# Side-chain replacements in an antibody Fv directed at a PemK/MazF toxin

The target is a type II toxin-antitoxin system PemK/MazF family toxin from Mammaliicoccus, or possibly one domain of it.

Target sequence: MDLVNTPRDLINKIVYASFPYFDLKTNKKGYKLRPVLIIGAEKDCFECDLTMLPISTVSNKVNLHPIYDVNIGLLECPSLHSIYKEICYVRTHKQSTVYSKDIVTSKKFDDLSITYQEKLEEIKFKVSEFNKTLF

Starting Fv, numbered sequentially along each chain: VH: QVHLVQSGAEVKKPGASVKVSCKASGYTFTRADIHWVRQAPGQRLEWMGWIFPGTGETRYSQKFQDRVTITRDTSASTAYMELSSLRSEDTAVYYCALEFNEDGLLGLTIWGQGTMVTVSS VL: DIVMTQSPDSLAVSLGERATINCKSSQNIGESGSSLQNLAWYQQKPGQPPKLLFYWASQQASGVPDRFSGSGSGTDFTLTISSLQAEDVAVYYCHQGRNYPWTFGGGTKVEIK

Structure prediction before any mutation:
């Protein structure tokens, strides 16, 4: 396990986050674990909201964004521990929030600033470009 | 389809070493952590460590850290566990097992058949 | 090390009846205080490797019959077989993955009465 002392220690890392869902067939709550890239933290201490980019295969290719979906699958980034699909995308136009209690801390993280620095810079650039279209 | 095939049973004397192989097939070898877990006769399972084949990074149980070495050969899609300075209490079945992280699945989903290691004088 | 304690050590249940297996951890194994519990259940038959039944305490692994269910949180966990079948005779182990080293329970042997 990587040492995490502050929420900012999670920035640039691919982590698993737990997303609750309600299964109408079983009438029960469940959880999905999804890889996300953490790009920001609300506060300097836990617990807090974290800003993240979702990571997805984008299985319905009509939804694939030609500019803002950045490939980080195993074909391009074979050393990532958290990614197991040959093709999948960081969705730089879909910034969202996850609460720090919903981050899995018992599994190894990937740190893009160490393993794929050029890919991280592309992601940062695309987030910055998308943000220019907001307000 | 996804398979782990381990090397055959071993009989060793105290103080010797053993190296067990675990050949993987049916998936991309770098996709899953490979764990080593042993089970002495009639006893509970005991976790020894893992390797991530993509980088060769390892994590060992503190109990075994001075005696265990986990390695892999990516061209052969094979992981190895070597246990040194064997004692009679190391007599056990040694398993390799896969941890996939696909779609939030956690746990050891695919196991090798086990390798019996007997340590006796 | 987190100690995993199972009860009972053995259990005899009539075909078609409910079997209940308990597992306690020596400390909270929830992720960051969430409802996500880092506990797995395995089934092991003689001469075979373990088979994963549940992960995250309650998430069913592929190919596991619906008569099996897992529940619990914090330190107390339960595996239930609602209607025991002959093929369910095995030893069942719980397992925590919250902290290294990963540790397993002592097992519960389930037999037909």
């Amino acid at each position: 396990m990587d040492l995490v002392n502050t929420p900012r220690d999670l920035i640039n890392k691919i982590v698993y986050a737990s997303f609750p869902y309600f299964d109408l067939k079983t009438n029960k709550k469940g959880y999905k674990l999804r890889p996300v890239l953490i790009i920001g933290a609300e506060k300097d201490c836990f617990e807090c909201d974290l800003t993240m980019l979702p990571i997805s295969t984008v299985s319905n290719k009509v939804n694939l964004h030609p500019i803002y979906d950045v490939n980080i699958g195993l074909l391009e980034c074979p050393s990532l521990h958290s990614i197991y699909k040959e093709i999948c995308y960081v969705r730089t136009h879909k910034q969202s929030t996850v609460y720090s209690k919903d981050i899995v801390t018992s599994k190894k993280f990937d740190d893009l600033s160490i393993t794929y620095q050029e890919k991280l810079e592309e992601i940062k650039f695309k987030v910055s470009e998308f943000n220019k279209t907001l307000f | 389809q996804v398979h782990l095939v381990q090397s055959g049973a071993e009989v060793k004397k105290p103080g010797a070493s053993v190296k067990v192989s675990c050949k993987a097939s049916g998936y991309t070898f770098t996709r899953a952590d490979i764990h080593w877990v042993r089970q002495a006769p009639g006893q509970r399972l005991e976790w020894m460590g893992w390797i991530f084949p993509g980088t060769g990074e390892t994590r060992y149980s503190q109990k075994f850290q001075d005696r265990v070495t986990i390695t892999r050969d990516t061209s052969a899609s094979t992981a190895y566990m070597e246990l040194s300075s064997l004692r009679s209490e190391d007599t056990a079945v040694y398993y390799c097992a896969l941890e996939f992280n696909e779609d939030g699945l956690l746990g050891l989903t695919i196991w090798g058949q086990g390798t019996m290691v007997t340590v006796s004088s | 090390d987190i100690v995993m304690t199972q009860s009972p050590d053995s259990l005899a249940v009539s075909l078609g009846e409910r079997a209940t297996i308990n597992c306690k951890s020596s400390q909270n194994i929830g992720e960051s205080g969430s409802s996500l519990q880092n506990l797995a259940w395995y089934q092991q038959k003689p001469g075979q490797p373990p088979k994963l039944l549940f992960y995250w305490a309650s998430q069913q692994a592929s190919g596991v019959p619906d008569r099996f269910s897992g529940s619990g949180s914090g330190t107390d966990f339960t595996l239930t077989i609602s209607s025991l079948q002959a093929e369910d005779v095995a030893v069942y182990y719980c397992h925590q993955g919250r902290n290294y080293p990963w540790t397993f329970g002592g097992g519960t042997k389930v037999e037909i009465k």

All structures and binding outcomes described here are computational predictions, not measurements.

## Trial 1

The variant combining VH R31K and E102M with VL S32E and W56I is predicted to bind far less strongly than the starting design. It has no reliable pose, leaving the cause unresolved. Originally, VH R31 and E102 both rest against target Y84, and VL W56 covers target L33 and V104, a hydrophobic patch that isoleucine may fill poorly.

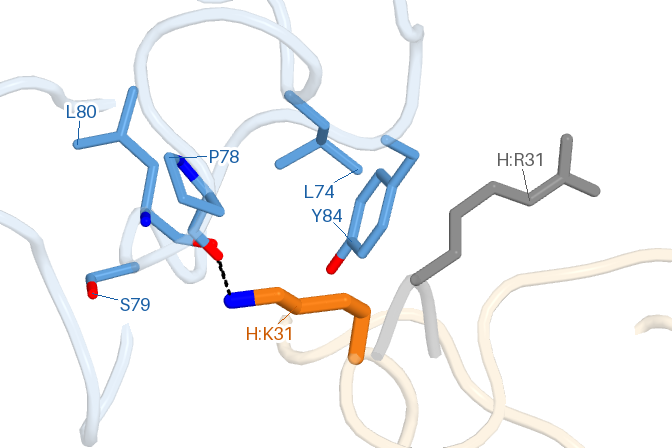
VH R31K near target L74, L80 and Y84, with the old side chain gray, the new one orange and target residues blue. Dashes in these pictures mark polar contacts in a single prediction; the text follows the consensus of the predictions, so the two can differ.

## Trial 2

It would seem that VL G33A, S35N, Q37D and R98L leave predicted affinity about where it was. VL A33 packs against target K101 and forms a backbone hydrogen bond with it, while VL N35 loses the serine's hold on target Y31. These effects may cancel, and the starting design is retained.

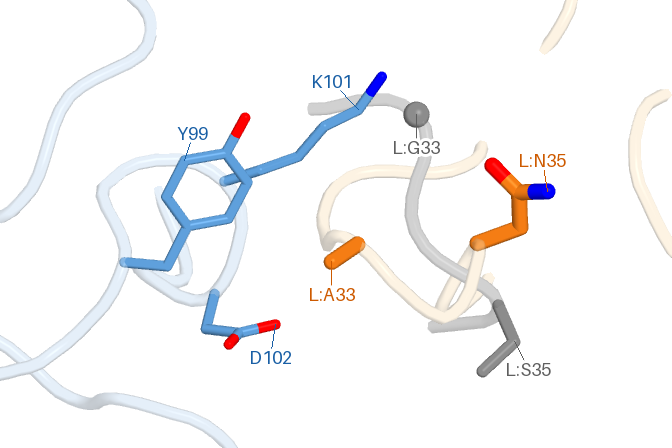
VL G33A and S35N near target K101 and D102, with the old binder superposed on the new pose.

## Trial 3

After VH E102V, D103W and G104V with VL N99V, computed affinity is far lower. No dependable pose emerges. In the starting design, VH E102 packs against target Y84 and VH D103 hydrogen-bonds to it. Three adjacent hydrophobic replacements may disturb this stretch of CDR-H3, though none is tested alone.

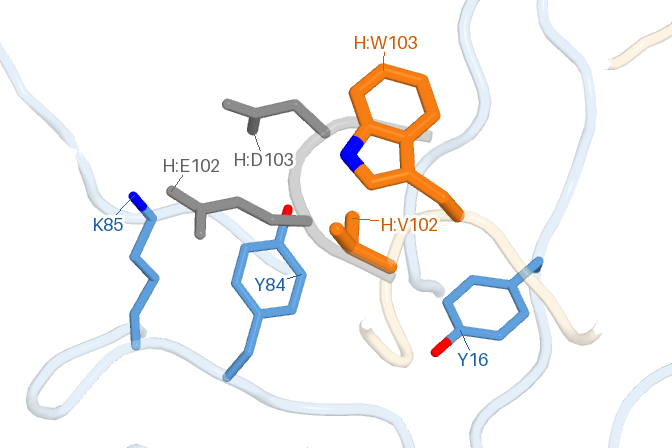
VH D103W and E102V near target Y16, Y84 and K85, with the variant superposed on the earlier pose.

## Trial 4

The binder bearing VH R31K alone is expected to engage the target about as tightly as the running best does. Lysine preserves the CDR-H1 packing against target L74 and Y84 and adds hydrogen bonds to the target backbone at L80 and I83. VH D33, however, loses its bond to target H81. The replacement is not kept.

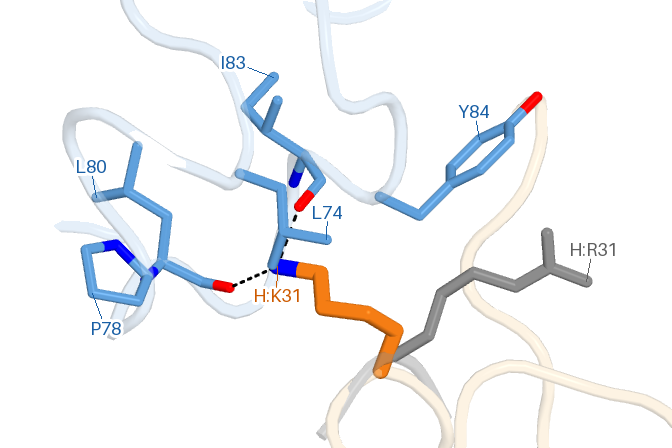
VH R31K beside target L74, L80, I83 and Y84.

## Trial 5

Variant VL R98V, modelled against the target, shows a large loss in affinity. No credible pose is found. This CDR-L3 arginine only grazes target T105 and S106, so its contacts do not explain the result. Since leucine was tolerated in trial 2, valine's branching near the backbone may strain the loop.

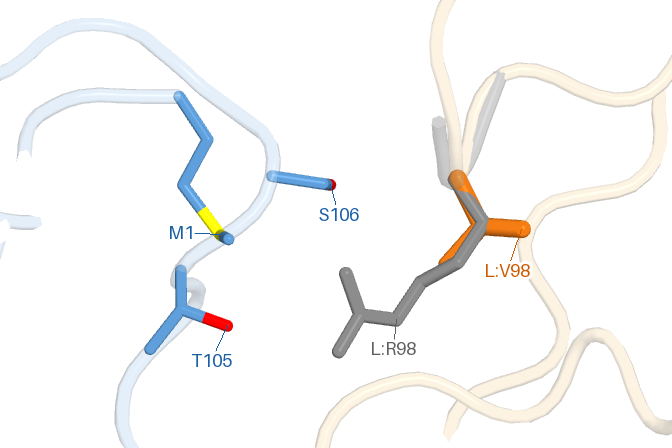
VL R98V near target M1, T105 and S106.

## Trial 6

The VL S32N variant is predicted to bind more strongly. Serine at this CDR-L1 position barely reaches the target, whereas asparagine packs against target K101 and hydrogen-bonds to target T105 and the I103 backbone. The longer amide, both donor and acceptor, seems well matched to this polar loop. The variant becomes the running best.

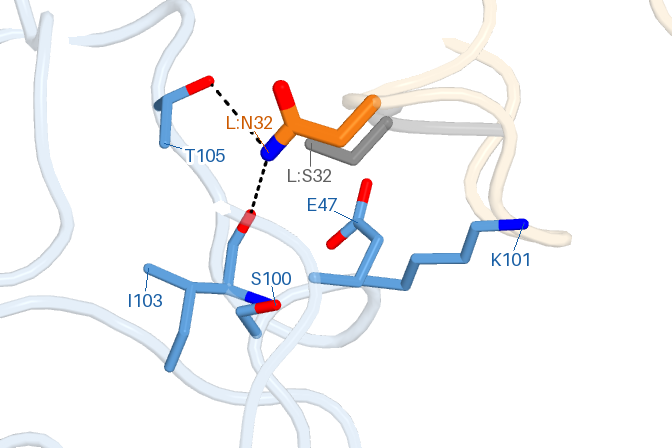
VL S32N beside target K101, I103 and T105.

## Trial 7

It would seem that VH E102R with VL L36F and Y100R leaves computed affinity lower. VL F36 keeps the leucine's contacts with target S18, Y31 and L33 and adds V104, while VH R102 still lies against target Y84. The contacts offer no clear cause, although two added positive charges may suit this lysine-rich surface poorly.

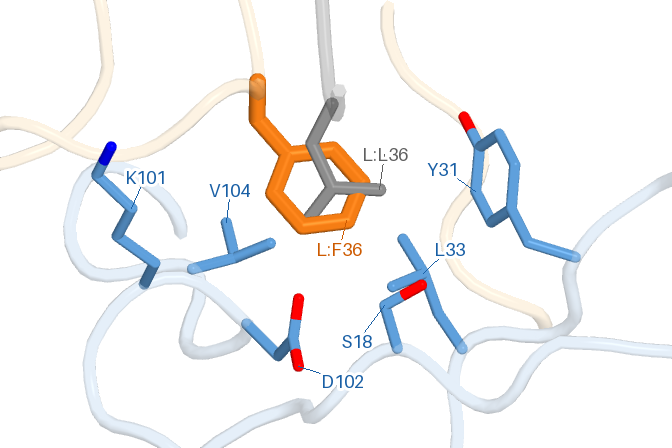
VL L36F among target S18, Y31, L33 and V104.

## Trial 8

After VH E57Q, E102I and G104Y with VL R98Q, predicted affinity is lower. VH Y104 gains packing against target Y16, L33 and P35, and VH I102 stays on target Y84. Neutralizing VH E57 in CDR-H2, however, removes a salt bridge to target K108, one possible cost among the four replacements.

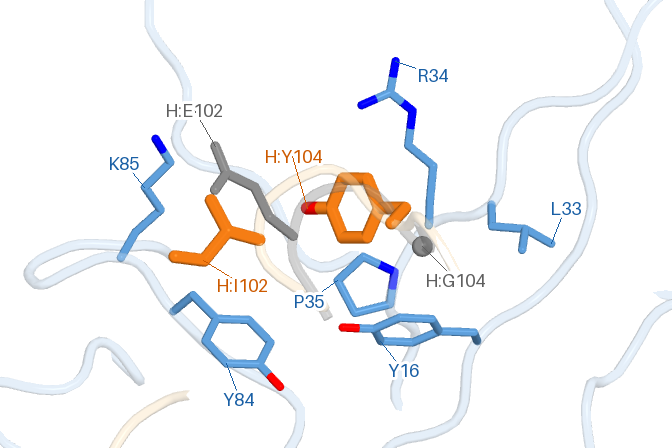
VH G104Y and E102I near target Y16, L33, P35 and Y84.

## Trial 9

The binder bearing VH R31K, now alongside VL N32, is expected to engage the target about as tightly as the running best does. Arginine already bonds to the target backbone at L80 and I83 in this background. Lysine does likewise and adds packing against target Y84, but is again not adopted.

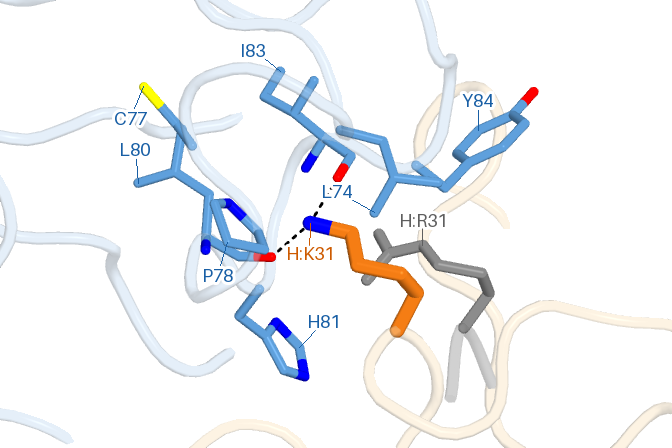
VH R31K beside target L74, L80, I83 and Y84.

## Trial 10

The variant with VH A32G, VH G54A and VL S34P, modelled against the target, shows a gain in affinity. Only VH A54 touches the target, brushing P78, while nearby VH F52 regains packing against target L80. Direct contacts explain little, so altered loop conformations may be responsible. All three replacements are carried forward.

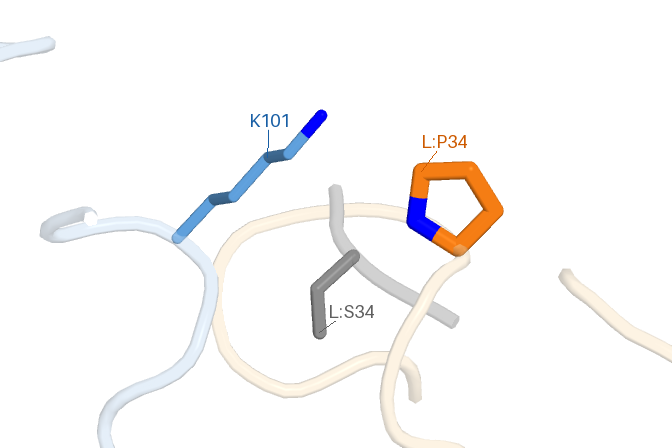
VL S34P near target K101.

## Trial 11

The variant with VH D33K, VL N38H and VL Y100F is predicted to bind far less strongly. VL H38 keeps the hydrogen bond to target S106, and VL F100 still packs against target M1. VH K33 loses the aspartate's hydrogen bond and packing with target H81, making this charge reversal a plausible but unproven cause.

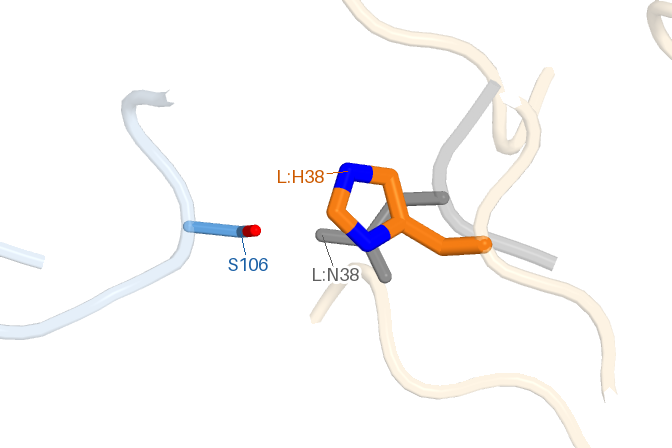
VL N38H beside target S106.

## Trial 12

It would seem that VH R31K, L106F and G107F with VL Q37N leave computed affinity higher. VH F106 packs against target Y16 and K107, where leucine had no stable contact, and VH K31 bonds to the target backbone at L80 and I83. VH F107 only grazes the target, and VL N37 makes no lasting contact. Because R31K alone was neutral, the new aromatic packing is a likelier contributor. All four enter the running best.

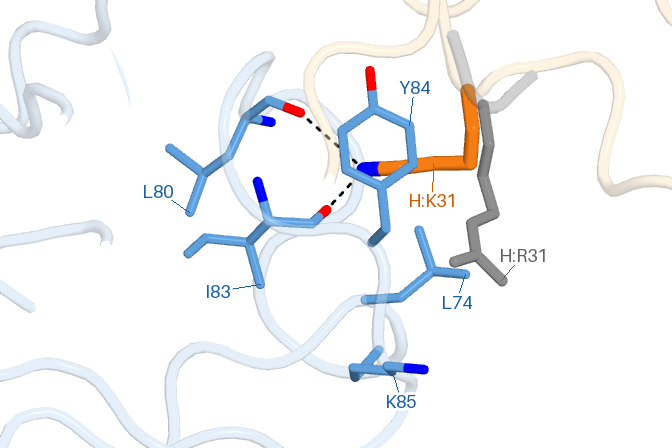
VH R31K beside target L74, L80, I83 and Y84.

## Trial 13

After VH E102Y and G104I with VL R98Y, predicted affinity is far lower. VH Y102 remains against target Y84 but gives up the glutamate's salt bridge to target K85. VH I104 makes no stable contact, and VL Y98 loosens the packing against target S106. The loss cannot be assigned to one replacement.

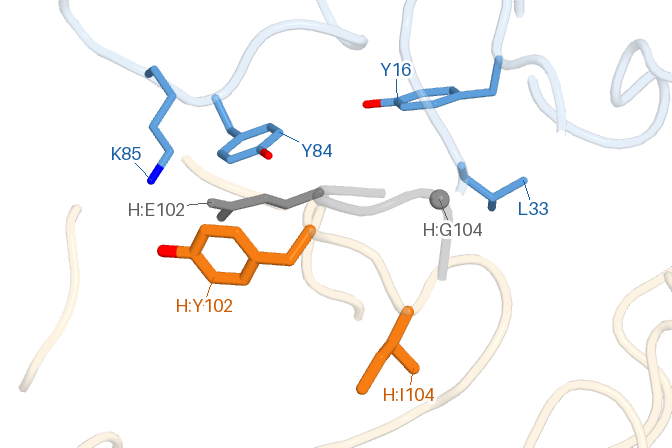
VH E102Y and G104I near target Y16, L33, Y84 and K85.

## Trial 14

The binder bearing VH K31R, F100L and F107H with VL R98N is expected to engage the target far less tightly than the running best does. VH R31 loses the lysine's backbone hydrogen bonds, and VH L100 no longer reaches target Y84 as phenylalanine did. VL N38 also releases target S106 and K107, suggesting that both chains loosen their grip.

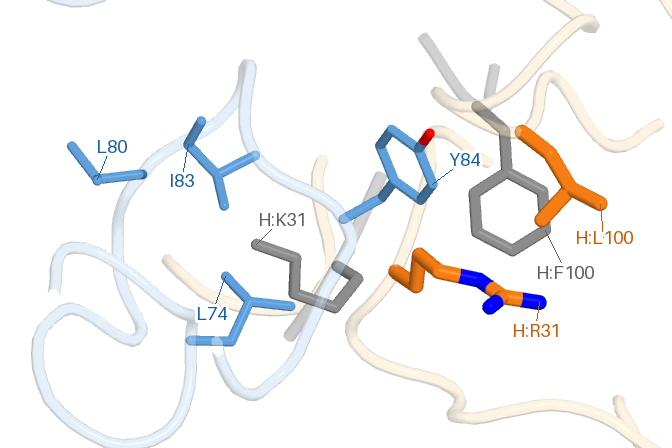
VH K31R and F100L near target L74, L80, I83 and Y84.

## Trial 15

Variant VH F52P, E57P and E99L, modelled against the target, shows a loss in affinity. None of the new residues holds a contact. Gone are the packing of VH F52 along target S79 to H81, the hydrogen bond from VH E57 to target H81, and the salt bridge from VH E99 to target K108. The two prolines may also distort CDR-H2.

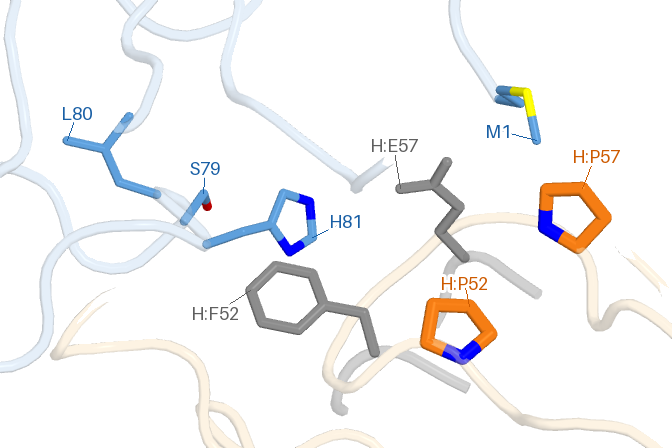
VH F52P and E57P near target S79, L80 and H81.

## Trial 16

The VH E102Q variant is predicted to bind about as strongly as the running best. Glutamine preserves the packing against target Y84 while forfeiting the salt bridge to target K85, which therefore appears dispensable. The running best is unchanged.

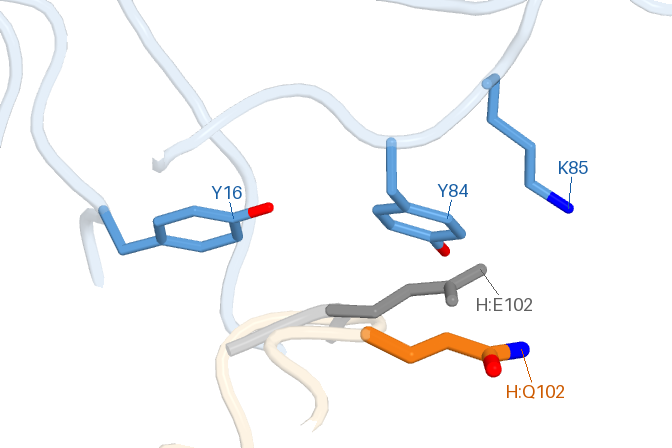
VH E102Q near target Y16, Y84 and K85.

## The final design and what the predictions favor

The best design overall comes from trial 12 and carries VH R31K, A32G, G54A, L106F and G107F with VL S32N, S34P and Q37N. It is predicted to bind far more strongly than the starting Fv, with moderate confidence in the modelled interface.

Final sequence: VH: QVHLVQSGAEVKKPGASVKVSCKASGYTFTKGDIHWVRQAPGQRLEWMGWIFPATGETRYSQKFQDRVTITRDTSASTAYMELSSLRSEDTAVYYCALEFNEDGLFFLTIWGQGTMVTVSS VL: DIVMTQSPDSLAVSLGERATINCKSSQNIGENGPSLNNLAWYQQKPGQPPKLLFYWASQQASGVPDRFSGSGSGTDFTLTISSLQAEDVAVYYCHQGRNYPWTFGGGTKVEIK

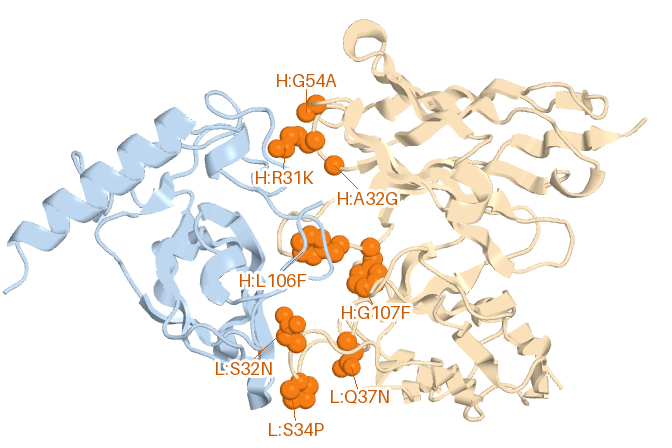
The final complex, with the target pale blue, the binder pale orange and side chains that differ from the start as orange spheres.

Two target loop segments carry much of the interface. Along target S79 to K85, the predictions favor aromatic packing from VH F52 and F100, hydrogen bonds from VH N101, and a basic residue at VH 31 that reaches the backbone. VH 102 accepts either glutamate or glutamine against target Y84.

Along target K101 to K108, they favor polar partners at VL E31, N32 and N38, with S32N the only gain traced to a single replacement. Target K108 pairs with the acidic VH D33 and E99. Large hydrophobic side chains cover the neighboring strands, with VH F106 on target Y16 and VL L36 and W56 on target L33.

The predictions argue against valine at VL 98, where arginine is the safest choice. Less firmly, since these replacements came in groups, they also disfavor added positive charge, prolines in CDR-H2, smaller substitutes for the contacting aromatics, and bulky residues at VH 104.